The binder covers a largely acidic surface of its target, a TlpA family protein disulfide reductase from Bacteroidota. Helices rich in aspartate and glutamate form most of this surface, together with a tyrosine, some lysines and a proline-glycine stretch of loop. The binder is a helical minibinder of 76 residues. All structures and changes in binding described here are computed, not measured.

Target sequence: MKQLTFIFLSLFCFSFAASGQKSVPDVNVKSLDGQSFNLKEYTSDPDKTYILDFWATWCSPCKKELDAISDYYEDWQAEYNVELIAVTIDNQRALPKVPGIVETKGWEYTIFAGNEEAMRTAFNFQTIPQTVIVKNGLIIFEHNGYVPGDEEELEEVMAKAKGGE

Starting binder sequence: SMFEIIKREGLLALASNDLEKVKRAREIVKTYLKVMKDQVKEAEGDEERRARLKQEQKQLFIIKAMLTDKQEYLEA

In silico complex, binder last:
């Protein structure tokens, strides 16, 4: 007779990722020289943090955001092992302007081109700039628009993601 | 305070229409904002000081954006 074993199973199944965070969509982009990349696969390195920044050559607040980030980007790469991927949604007529803008601005980001409707649908945004942070294949932060100082919040998110490891 | 000096110099540069003065002020504001990042970290546990520093940072981010716009205008 009789072992009554009371097992308190902690049902702390870590379901937090399933309730609030989305996977990176399975969608293709191209480099400026026309090479195709899959964003889900490209952002899959667990040791890196990724910023997806959706912009266009006609978008003044997008370019202001990318300019502001360029003041910090080298420091962020060293501190957080981050790669910013600037995905232009420019159409075929405007796309040729992108290399000249990138060169003039001195931006050292990864530059891809994505189809506008495909990007808007996959990442669920209506207007640009749209900024997304990816860690461990999950979208951990989304922000639409830009005002000066918003780049500080990007760093705070990356710092929290780094400290969680 | 260093914040007030840098804010004043930024605003004077904006009024000046002098490209080199605008460029210098932008670099000074940028550099000081990096210093302020460390000051905010050092102020952990002092919420009054931390809140003041964050408010000052917001003002300087706006001034840096204005200096950036002015620089692009003068270069065009």
């Amino acid at each position: 007779m009789k072992q009554l074993t009371f097992i308190f199973l902690s049902l702390f199944c870590f379901s937090f990722a399933a309730s609030g965070q989305k996977s990176v969509p399975d969608v293709n982009v191209k480099s400026l020289d026309g090479q195709s990349f899959n964003l889900k696969e490209y952002t899959s390195d667990p040791d890196k943090t990724y910023i997806l920044d959706f912009w266009a050559t006609w978008c003044s607040p997008c370019k202001k955001e990318l300019d502001a980030i360029s003041d910090y980007y080298e420091d962020w790469q060293a501190e957080y092992n981050v790669e910013l991927i600037a995905v232009t949604i420019d159409n075929q007529r405007a796309l040729p302007k992108v290399p000249g803008i990138v060169e003039t601005k001195g931006w050292e980001y990864t530059i891809f081109a994505g189809n506008e409707e495909a990007m808007r649908t996959a990442f669920n945004f209506q207007t640009i700039p749209q900024t997304v942070i990816v860690k461990n294949g999950l979208i951990i932060f989304e922000h639409n628009g830009y005002v000066p100082g918003d780049e500080e919040e990007l760093e705070e998110v990356m710092a929290k993601a780094k400290g969680g490891e | 305070s260093m914040f007030e000096i840098i804010k004043r110099e930024g605003l004077l540069a904006l009024a000046s229409n002098d490209l080199e003065k605008v460029k210098r002020a932008r670099e000074i504001v940028k550099t000081y904002l990096k210093v302020m990042k460390d000051q905010v970290k050092e102020a952990e546990g002092d919420e009054e000081r931390r809140a003041r520093l964050k408010q000052e940072q917001k003002q300087l981010f706006i001034i840096k954006a204005m200096l950036t716009d002015k620089q692009e205008y003068l270069e065009a």

On the binder's second helix, Arg26 and Lys30 form salt bridges with target Asp71, Lys34 with target Asp75, and Lys37 with target Glu155. The third helix adds further charge pairs and rests Phe61 and Ala65 against the target loop at Pro148.

## Variant 1: L33Y

L33Y replaces binder Leu33, a second-helix residue that only grazes target Tyr72. Due to this swap, the predicted interaction is undermined. No reliable bound arrangement emerges, so the new contacts are unknown. The larger, more rigid ring may fit poorly where leucine sits. The starting design is kept.

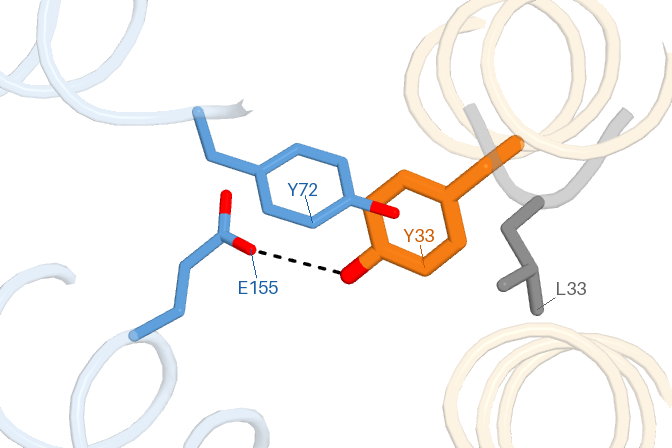
The L33Y swap near target Tyr72 and Glu155, with the old side chain in gray, the new one in orange and target residues in blue. Each close-up shows one of several predicted models, with close polar atoms joined by dashes; only those that persist from model to model count as bonds in the text.

## Variant 2: L33Y and I62Y

L33Y is paired with I62Y on the third helix. Binder Leu33 and Ile62 lightly brush target Tyr72 and Pro148, respectively. The model says the pair weakens the interface, and it cannot place the binder with confidence. Since L33Y is unfavorable alone, this shows only that I62Y does not rescue it.

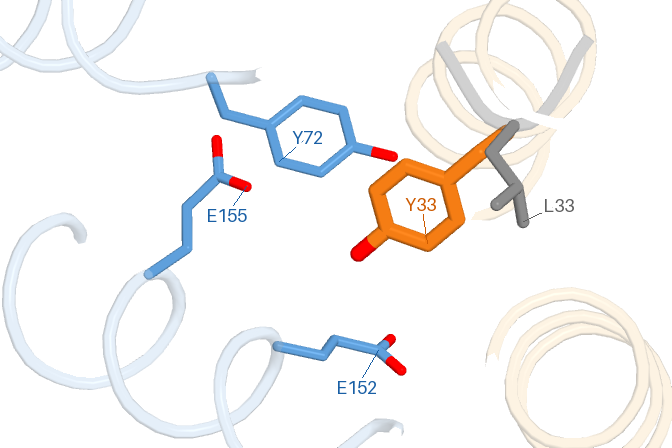
The L33Y swap with target Tyr72, Glu152 and Glu155.

## Variant 3: K54A and F61K

K54A and F61K alter the third helix, where binder Lys54 pairs with target Glu152 and Glu156, and binder Phe61 lies against target Pro148, Gly149, Glu151 and Glu152. Engineered into the best design so far, the swaps roughly preserve predicted binding. The binder docks differently, however, and neither new residue keeps a lasting contact. The result therefore says little about either position in the original arrangement, and the swaps are not carried forward.

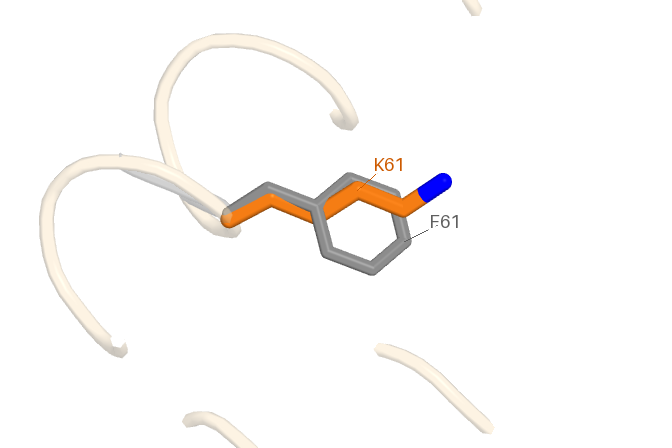
The F61K swap, with the old binder laid onto the new pose and no target residue close enough to draw.

## Variant 4: L33M and F61Y

L33M puts a more flexible chain where binder Leu33 skims target Tyr72. F61Y adds a hydroxyl to the binder ring covering target Pro148, Gly149, Glu151 and Glu152. With these swaps, the modelled interaction is undermined. The binder's placement becomes uncertain, and the effects of the two swaps cannot be separated.

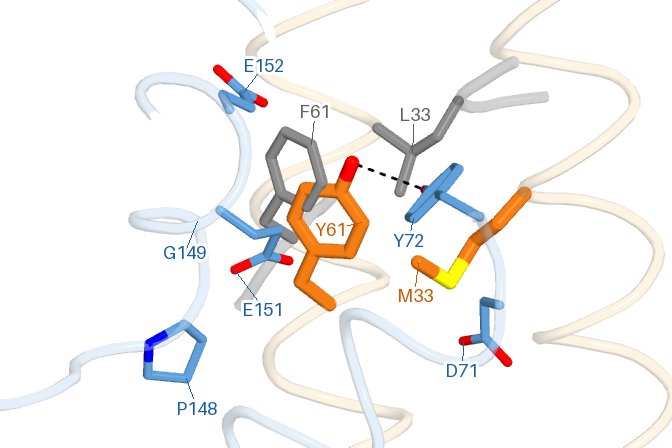
The F61Y and L33M swaps with target Asp71, Tyr72, Pro148, Gly149, Glu151 and Glu152.

## Variant 5: V35I

V35I slightly enlarges binder Val35, a second-helix residue with no persistent target contact. The model says the swap leaves the interface essentially intact. Isoleucine does not engage the target either, which probably explains the neutral result. The starting design remains the best design so far.

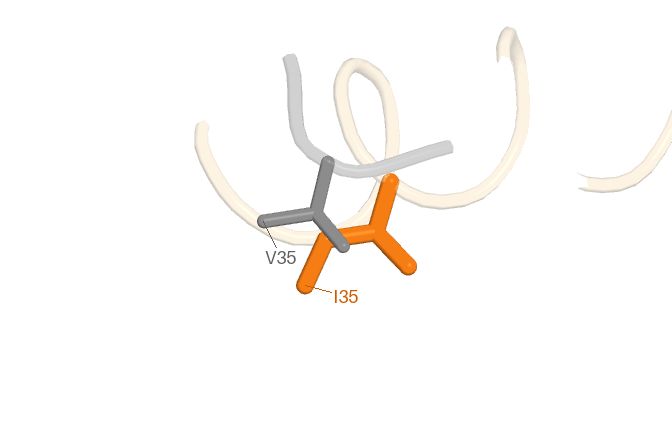
The V35I swap, with no target residue near enough to be shown.

## Variant 6: K54N and K64R

K54N removes the binder charge that pairs with target Glu152 and Glu156. K64R replaces binder Lys64, also on the third helix, which forms a salt bridge with target Asp71 and a hydrogen bond with target Tyr72. Built into the best design so far, the swaps loosen predicted binding. No dependable complex results. The lost charge or arginine's broader tip could be responsible, but neither is tested alone.

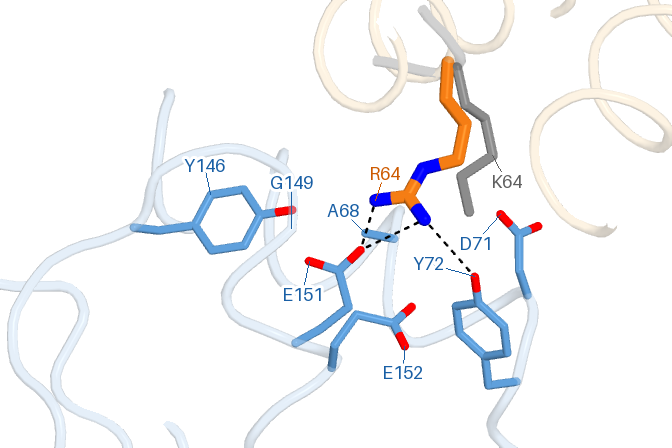
The K64R swap among target residues including Ala68, Asp71, Tyr72 and Glu151.

## Variant 7: K30R and A65L

K30R changes binder Lys30, which lies against target Asp71 and pairs with its charge. A65L enlarges binder Ala65, which touches target Pro148. Due to the two swaps, the computed interaction is weakened, and the bound geometry is unresolved. Leucine may crowd the target loop, although the arginine could also be at fault.

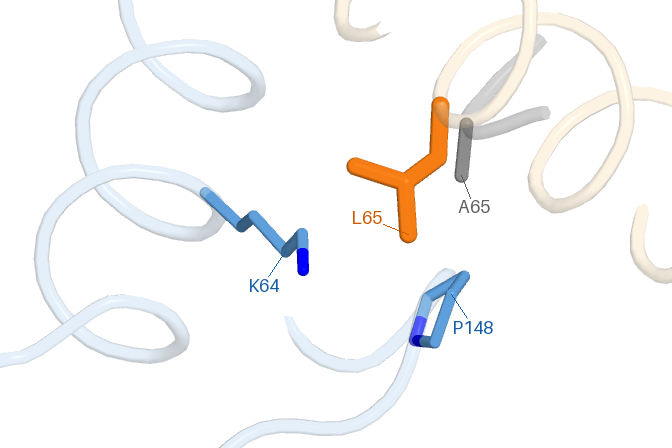
The A65L swap with target Lys64 and Pro148.

## Variant 8: F61I

F61I replaces the binder ring that spans target Pro148, Gly149, Glu151 and Glu152 with a branched aliphatic chain. The model says this weakens the interface, and it finds no convincing placement. Hydrophobic character alone appears insufficient here. Isoleucine branches close to the backbone and may be poorly shaped for lying along the loop.

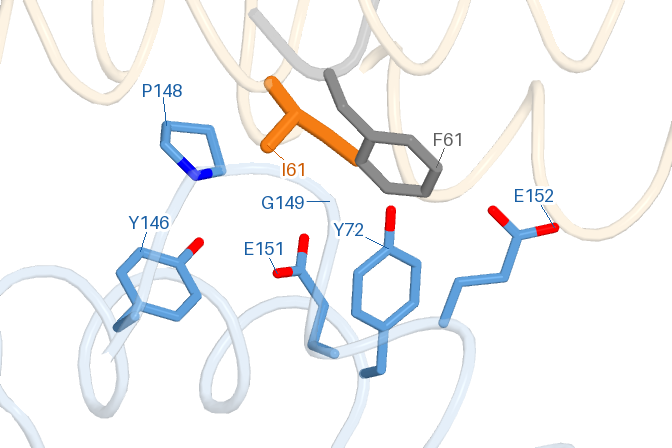
The F61I swap with target Tyr72, Tyr146, Pro148, Gly149, Glu151 and Glu152.

## Variant 9: K37R

K37R changes binder Lys37, the second-helix partner of target Glu155, while keeping its positive charge. Engineered into the best design so far, the swap greatly tightens predicted binding.

Binder Arg37 retains the salt bridge and now also rests against target Glu155. Elsewhere, binder Lys34 gains a hydrogen bond to the backbone of target Asp71, while binder Lys54 loses its bridge to target Glu152 and binder Lys64 its hydrogen bond to target Tyr72. Arginine's longer reach and flat guanidinium group, which can donate several hydrogen bonds, probably suit this acidic patch better than lysine's single amine. K37R is carried forward.

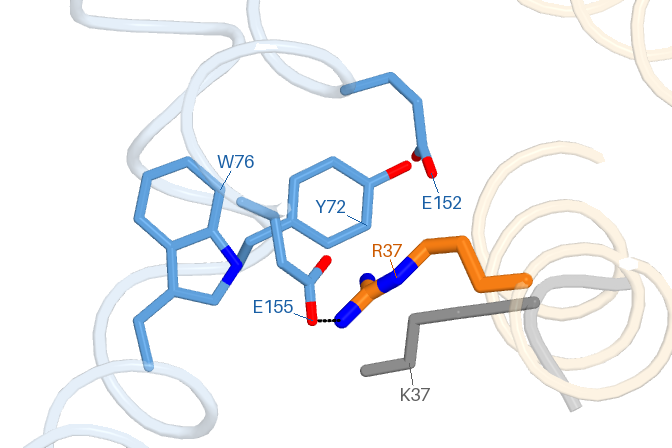
The K37R swap with target Tyr72, Trp76, Glu152 and Glu155.

## Variant 10: R24E and F61N

R24E reverses the charge of binder Arg24, a second-helix residue without a stable target contact. F61N replaces binder Phe61, which now touches target Tyr72 as well as Pro148, Gly149, Glu151 and Glu152. Due to these swaps, the predicted interaction is reinforced.

Binder Asn61 stays against target Pro148 and Gly149 and donates a hydrogen bond to target Glu152. Binder Arg37 gains a salt bridge with target Glu79, and binder Gln57 settles against target Glu152. A small amide may suit the acidic rim of the loop better than a phenyl ring, though a contribution from R24E cannot be excluded. Both swaps join K37R in the best design so far.

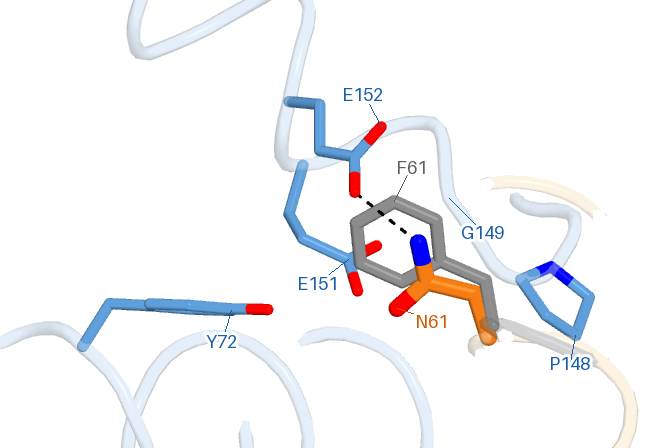
The F61N swap with target Tyr72, Pro148, Gly149, Glu151 and Glu152.

## Variant 11: D69Y

D69Y replaces binder Asp69, which reaches from the third helix to form a salt bridge with target Lys64. The model says the swap weakens the interface. The tyrosine finds no lasting partner, and bridges from binder Lys41 to target Glu155 and from binder Glu72 to target Lys105 disappear. Binder Asn61 leaves target Pro148 and hydrogen-bonds to target Tyr72. The original charge pair may help hold the binder in register.

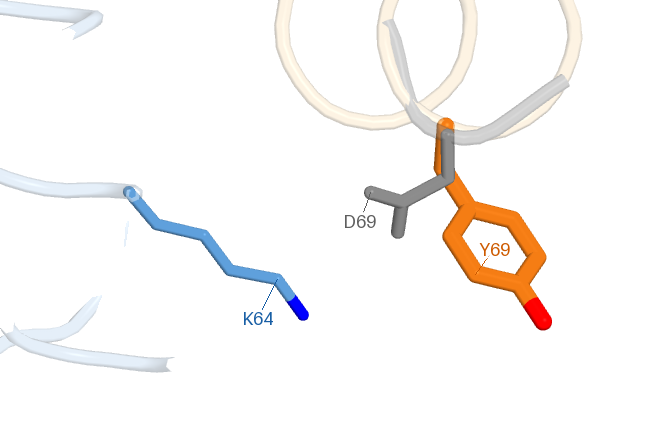
The D69Y swap with target Lys64.

## Variant 12: T68E

T68E introduces a negative charge at binder Thr68, a third-helix residue that has no regular contact with the target. Introduced into the best design so far, it loosens predicted binding severely. The binder can no longer be placed reliably, so contacts cannot explain the loss. Repulsion from nearby target Asp71 is one plausible cause.

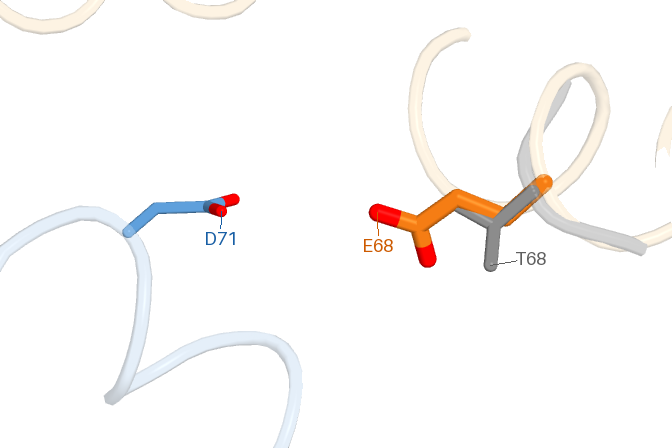
The T68E swap with target Asp71.

## Variant 13: K58R and N61F

K58R changes binder Lys58, a third-helix residue with no consistent target partner. N61F restores the ring where binder Asn61 touches target Pro148 and Gly149 and hydrogen-bonds to target Glu152. Due to the pair, the modelled interaction is undermined.

Binder Arg58 hydrogen-bonds to the backbone of target Pro148, and binder Phe61 regains its broad footprint. However, binder Arg37 loses target Glu79 and binder Gln57 loses target Glu152. These contacts arrived with variant 10, which suggests that the ring gains its own packing at the expense of other residues.

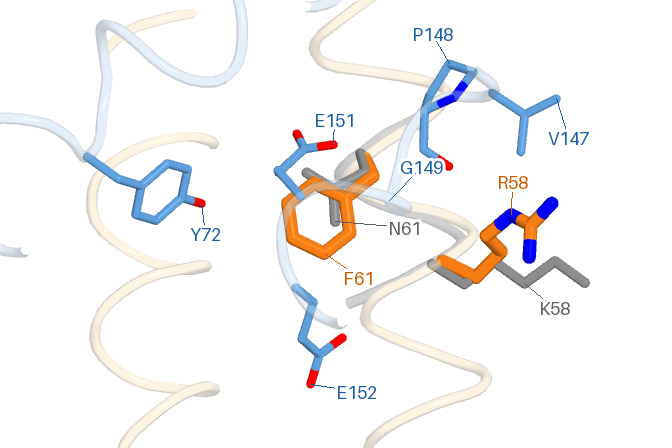
The N61F and K58R swaps with target Tyr72, Val147, Pro148, Gly149, Glu151 and Glu152.

## Variant 14: A65H

A65H puts an imidazole ring where the methyl group of binder Ala65 meets target Pro148. According to the model, the swap weakens the interface. Yet binder His65 touches target Lys64, Tyr146 and Pro148 and hydrogen-bonds to that tyrosine, while binder Ile62 also comes to rest on target Pro148. These gains do not explain the outcome. Fitting a larger polar group here may carry a cost in strain or lost hydration.

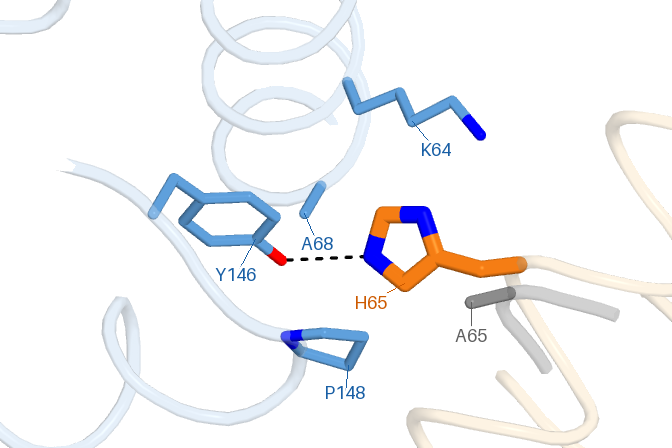
The A65H swap with target Lys64, Ala68, Tyr146 and Pro148.

## Variant 15: N61F and Q71E

N61F removes the binder amide that touches the target loop and bonds to target Glu152. Q71E adds a charge at binder Gln71, a third-helix residue that does not steadily engage the target. Engineered into the best design so far, the swaps loosen computed binding.

Binder Phe61 again spreads across the loop and its neighbors, while binder Glu71 finds no partner. Binder Gln57 again loses target Glu152, and binder Arg50 loses a salt bridge with target Glu156. The ring is a likely contributor, but extra negative charge may also matter against an acidic target.

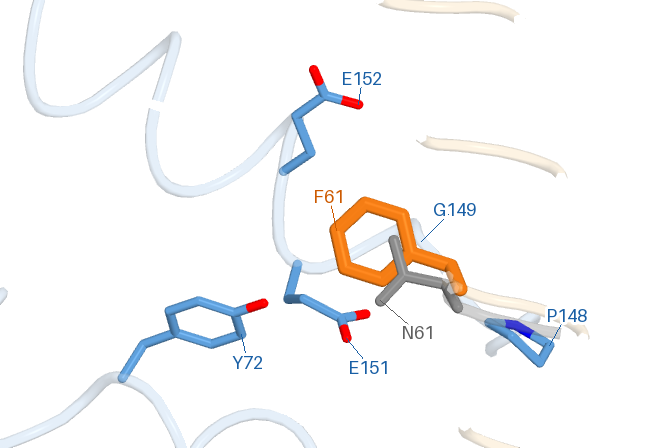
The N61F swap with target Tyr72, Pro148, Gly149, Glu151 and Glu152.

## Variant 16: K54M

K54M replaces binder Lys54, now paired with target Glu156, with an uncharged chain of similar size. Due to this swap, the predicted interaction is strongly undermined. Binder Met54 still lies against target Glu156 but cannot form a salt bridge. Binder Lys41 also loses target Glu155, and binder Asn61 trades its contact with target Pro148 for a hydrogen bond to target Tyr72. In this docking arrangement, the charge appears to matter more than the contact alone.

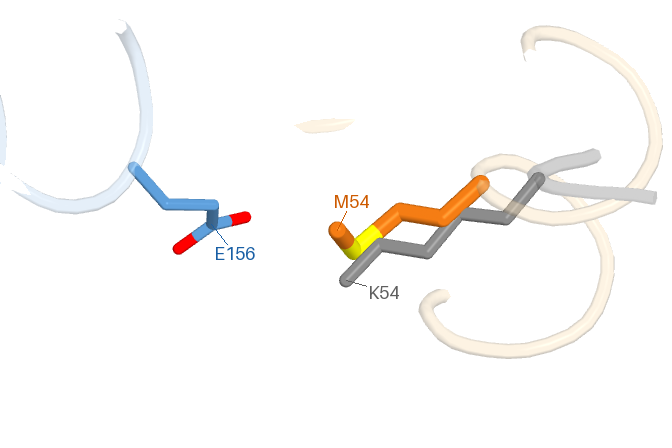
The K54M swap with target Glu156.

## Variant 17: E4G and N61F

E4G removes the side chain of binder Glu4, a first-helix residue with no sustained target contact. N61F replaces the binder asparagine that meets target Pro148, Gly149 and Glu152. The model says the combination weakens the interface.

Binder Gly4 remains unengaged, and binder Phe61 covers target Pro148, Gly149, Glu151 and Glu152. As in variant 13, binder Arg37 and Gln57 lose target Glu79 and Glu152, respectively. Glycine may destabilize its helix, but every return to phenylalanine fares worse, which suggests a preference for asparagine without isolating it.

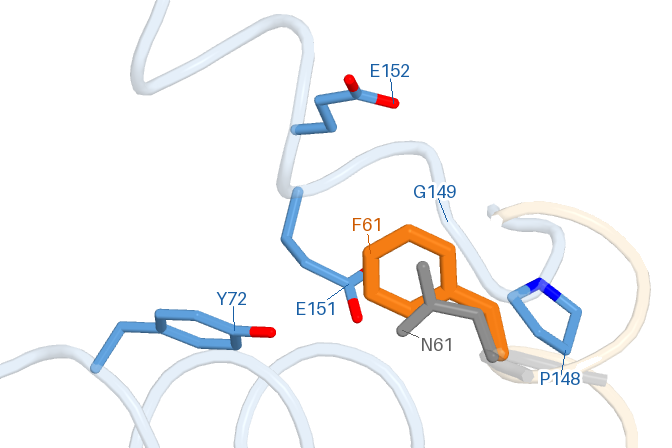
The N61F swap beside target Tyr72, Pro148, Gly149, Glu151 and Glu152.

## Variant 18: A51E and A65H

A51E and A65H replace two alanines on the binder's third helix. Ala51 has no settled target contact, whereas Ala65 sits against target Pro148. Added to the best design so far, the swaps loosen predicted binding. Binder Glu51 gains no partner, and binder His65 again touches target Lys64, Tyr146 and Pro148, with a hydrogen bond to the tyrosine. A65H is unfavorable alone and could account for the result.

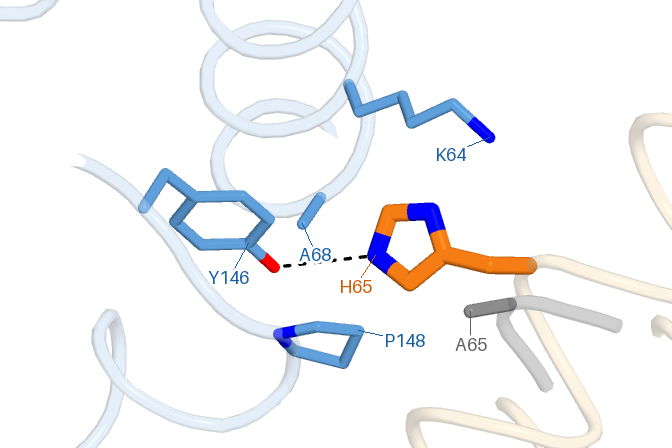
The A65H swap beside target Lys64, Ala68, Tyr146 and Pro148.

## The final design

The best design overall is variant 10, which carries R24E, K37R and F61N. It is predicted to bind far better than the starting design, and its interface is modelled with confidence.

Final binder sequence: SMFEIIKREGLLALASNDLEKVKEAREIVKTYLKVMRDQVKEAEGDEERRARLKQEQKQLNIIKAMLTDKQEYLEA

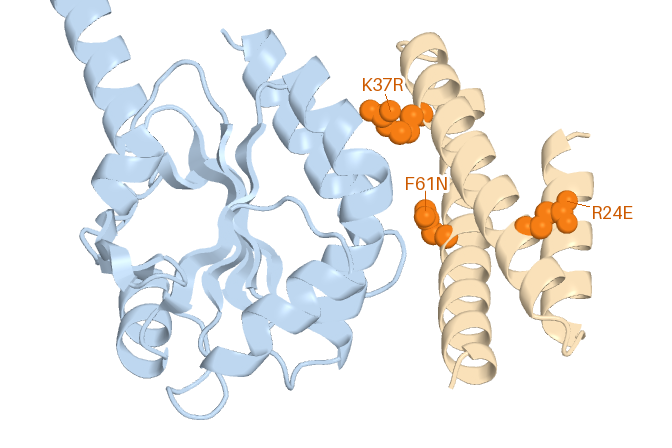
The whole final complex, with the target in pale blue, the binder in pale orange and the side chains changed by R24E, K37R and F61N as orange spheres.

## What this target wants from a binder

The predictions favor long, positively charged side chains facing the target's acidic helices. The clearest gain comes from arginine at binder position 37, which in the final design rests on target Tyr72 and pairs with target Asp75, Glu79 and Glu155. Binder Arg26, Lys30, Lys34 and Lys64 gather around target Asp71, binder Lys41 bridges target Glu79 and Glu155, and binder Arg50 and Lys54 hold target Glu156. Negative charge has a place opposite the target's lysines, where binder Asp69 meets target Lys64 and binder Glu72 meets target Lys105, although that glutamate also lies near the like-charged target Asp67.

At the target's Pro148 and Gly149 loop, the predictions favor compact residues: alanine at binder position 65 and, less certainly, a hydrogen-bonding asparagine at 61. Larger side chains can touch more of this surface and still give weaker predicted binding. The predictions also argue against removing the charge of binder Lys54 or Asp69, and against placing glutamate at binder position 68, tyrosine at 33, isoleucine at 61 or histidine at 65.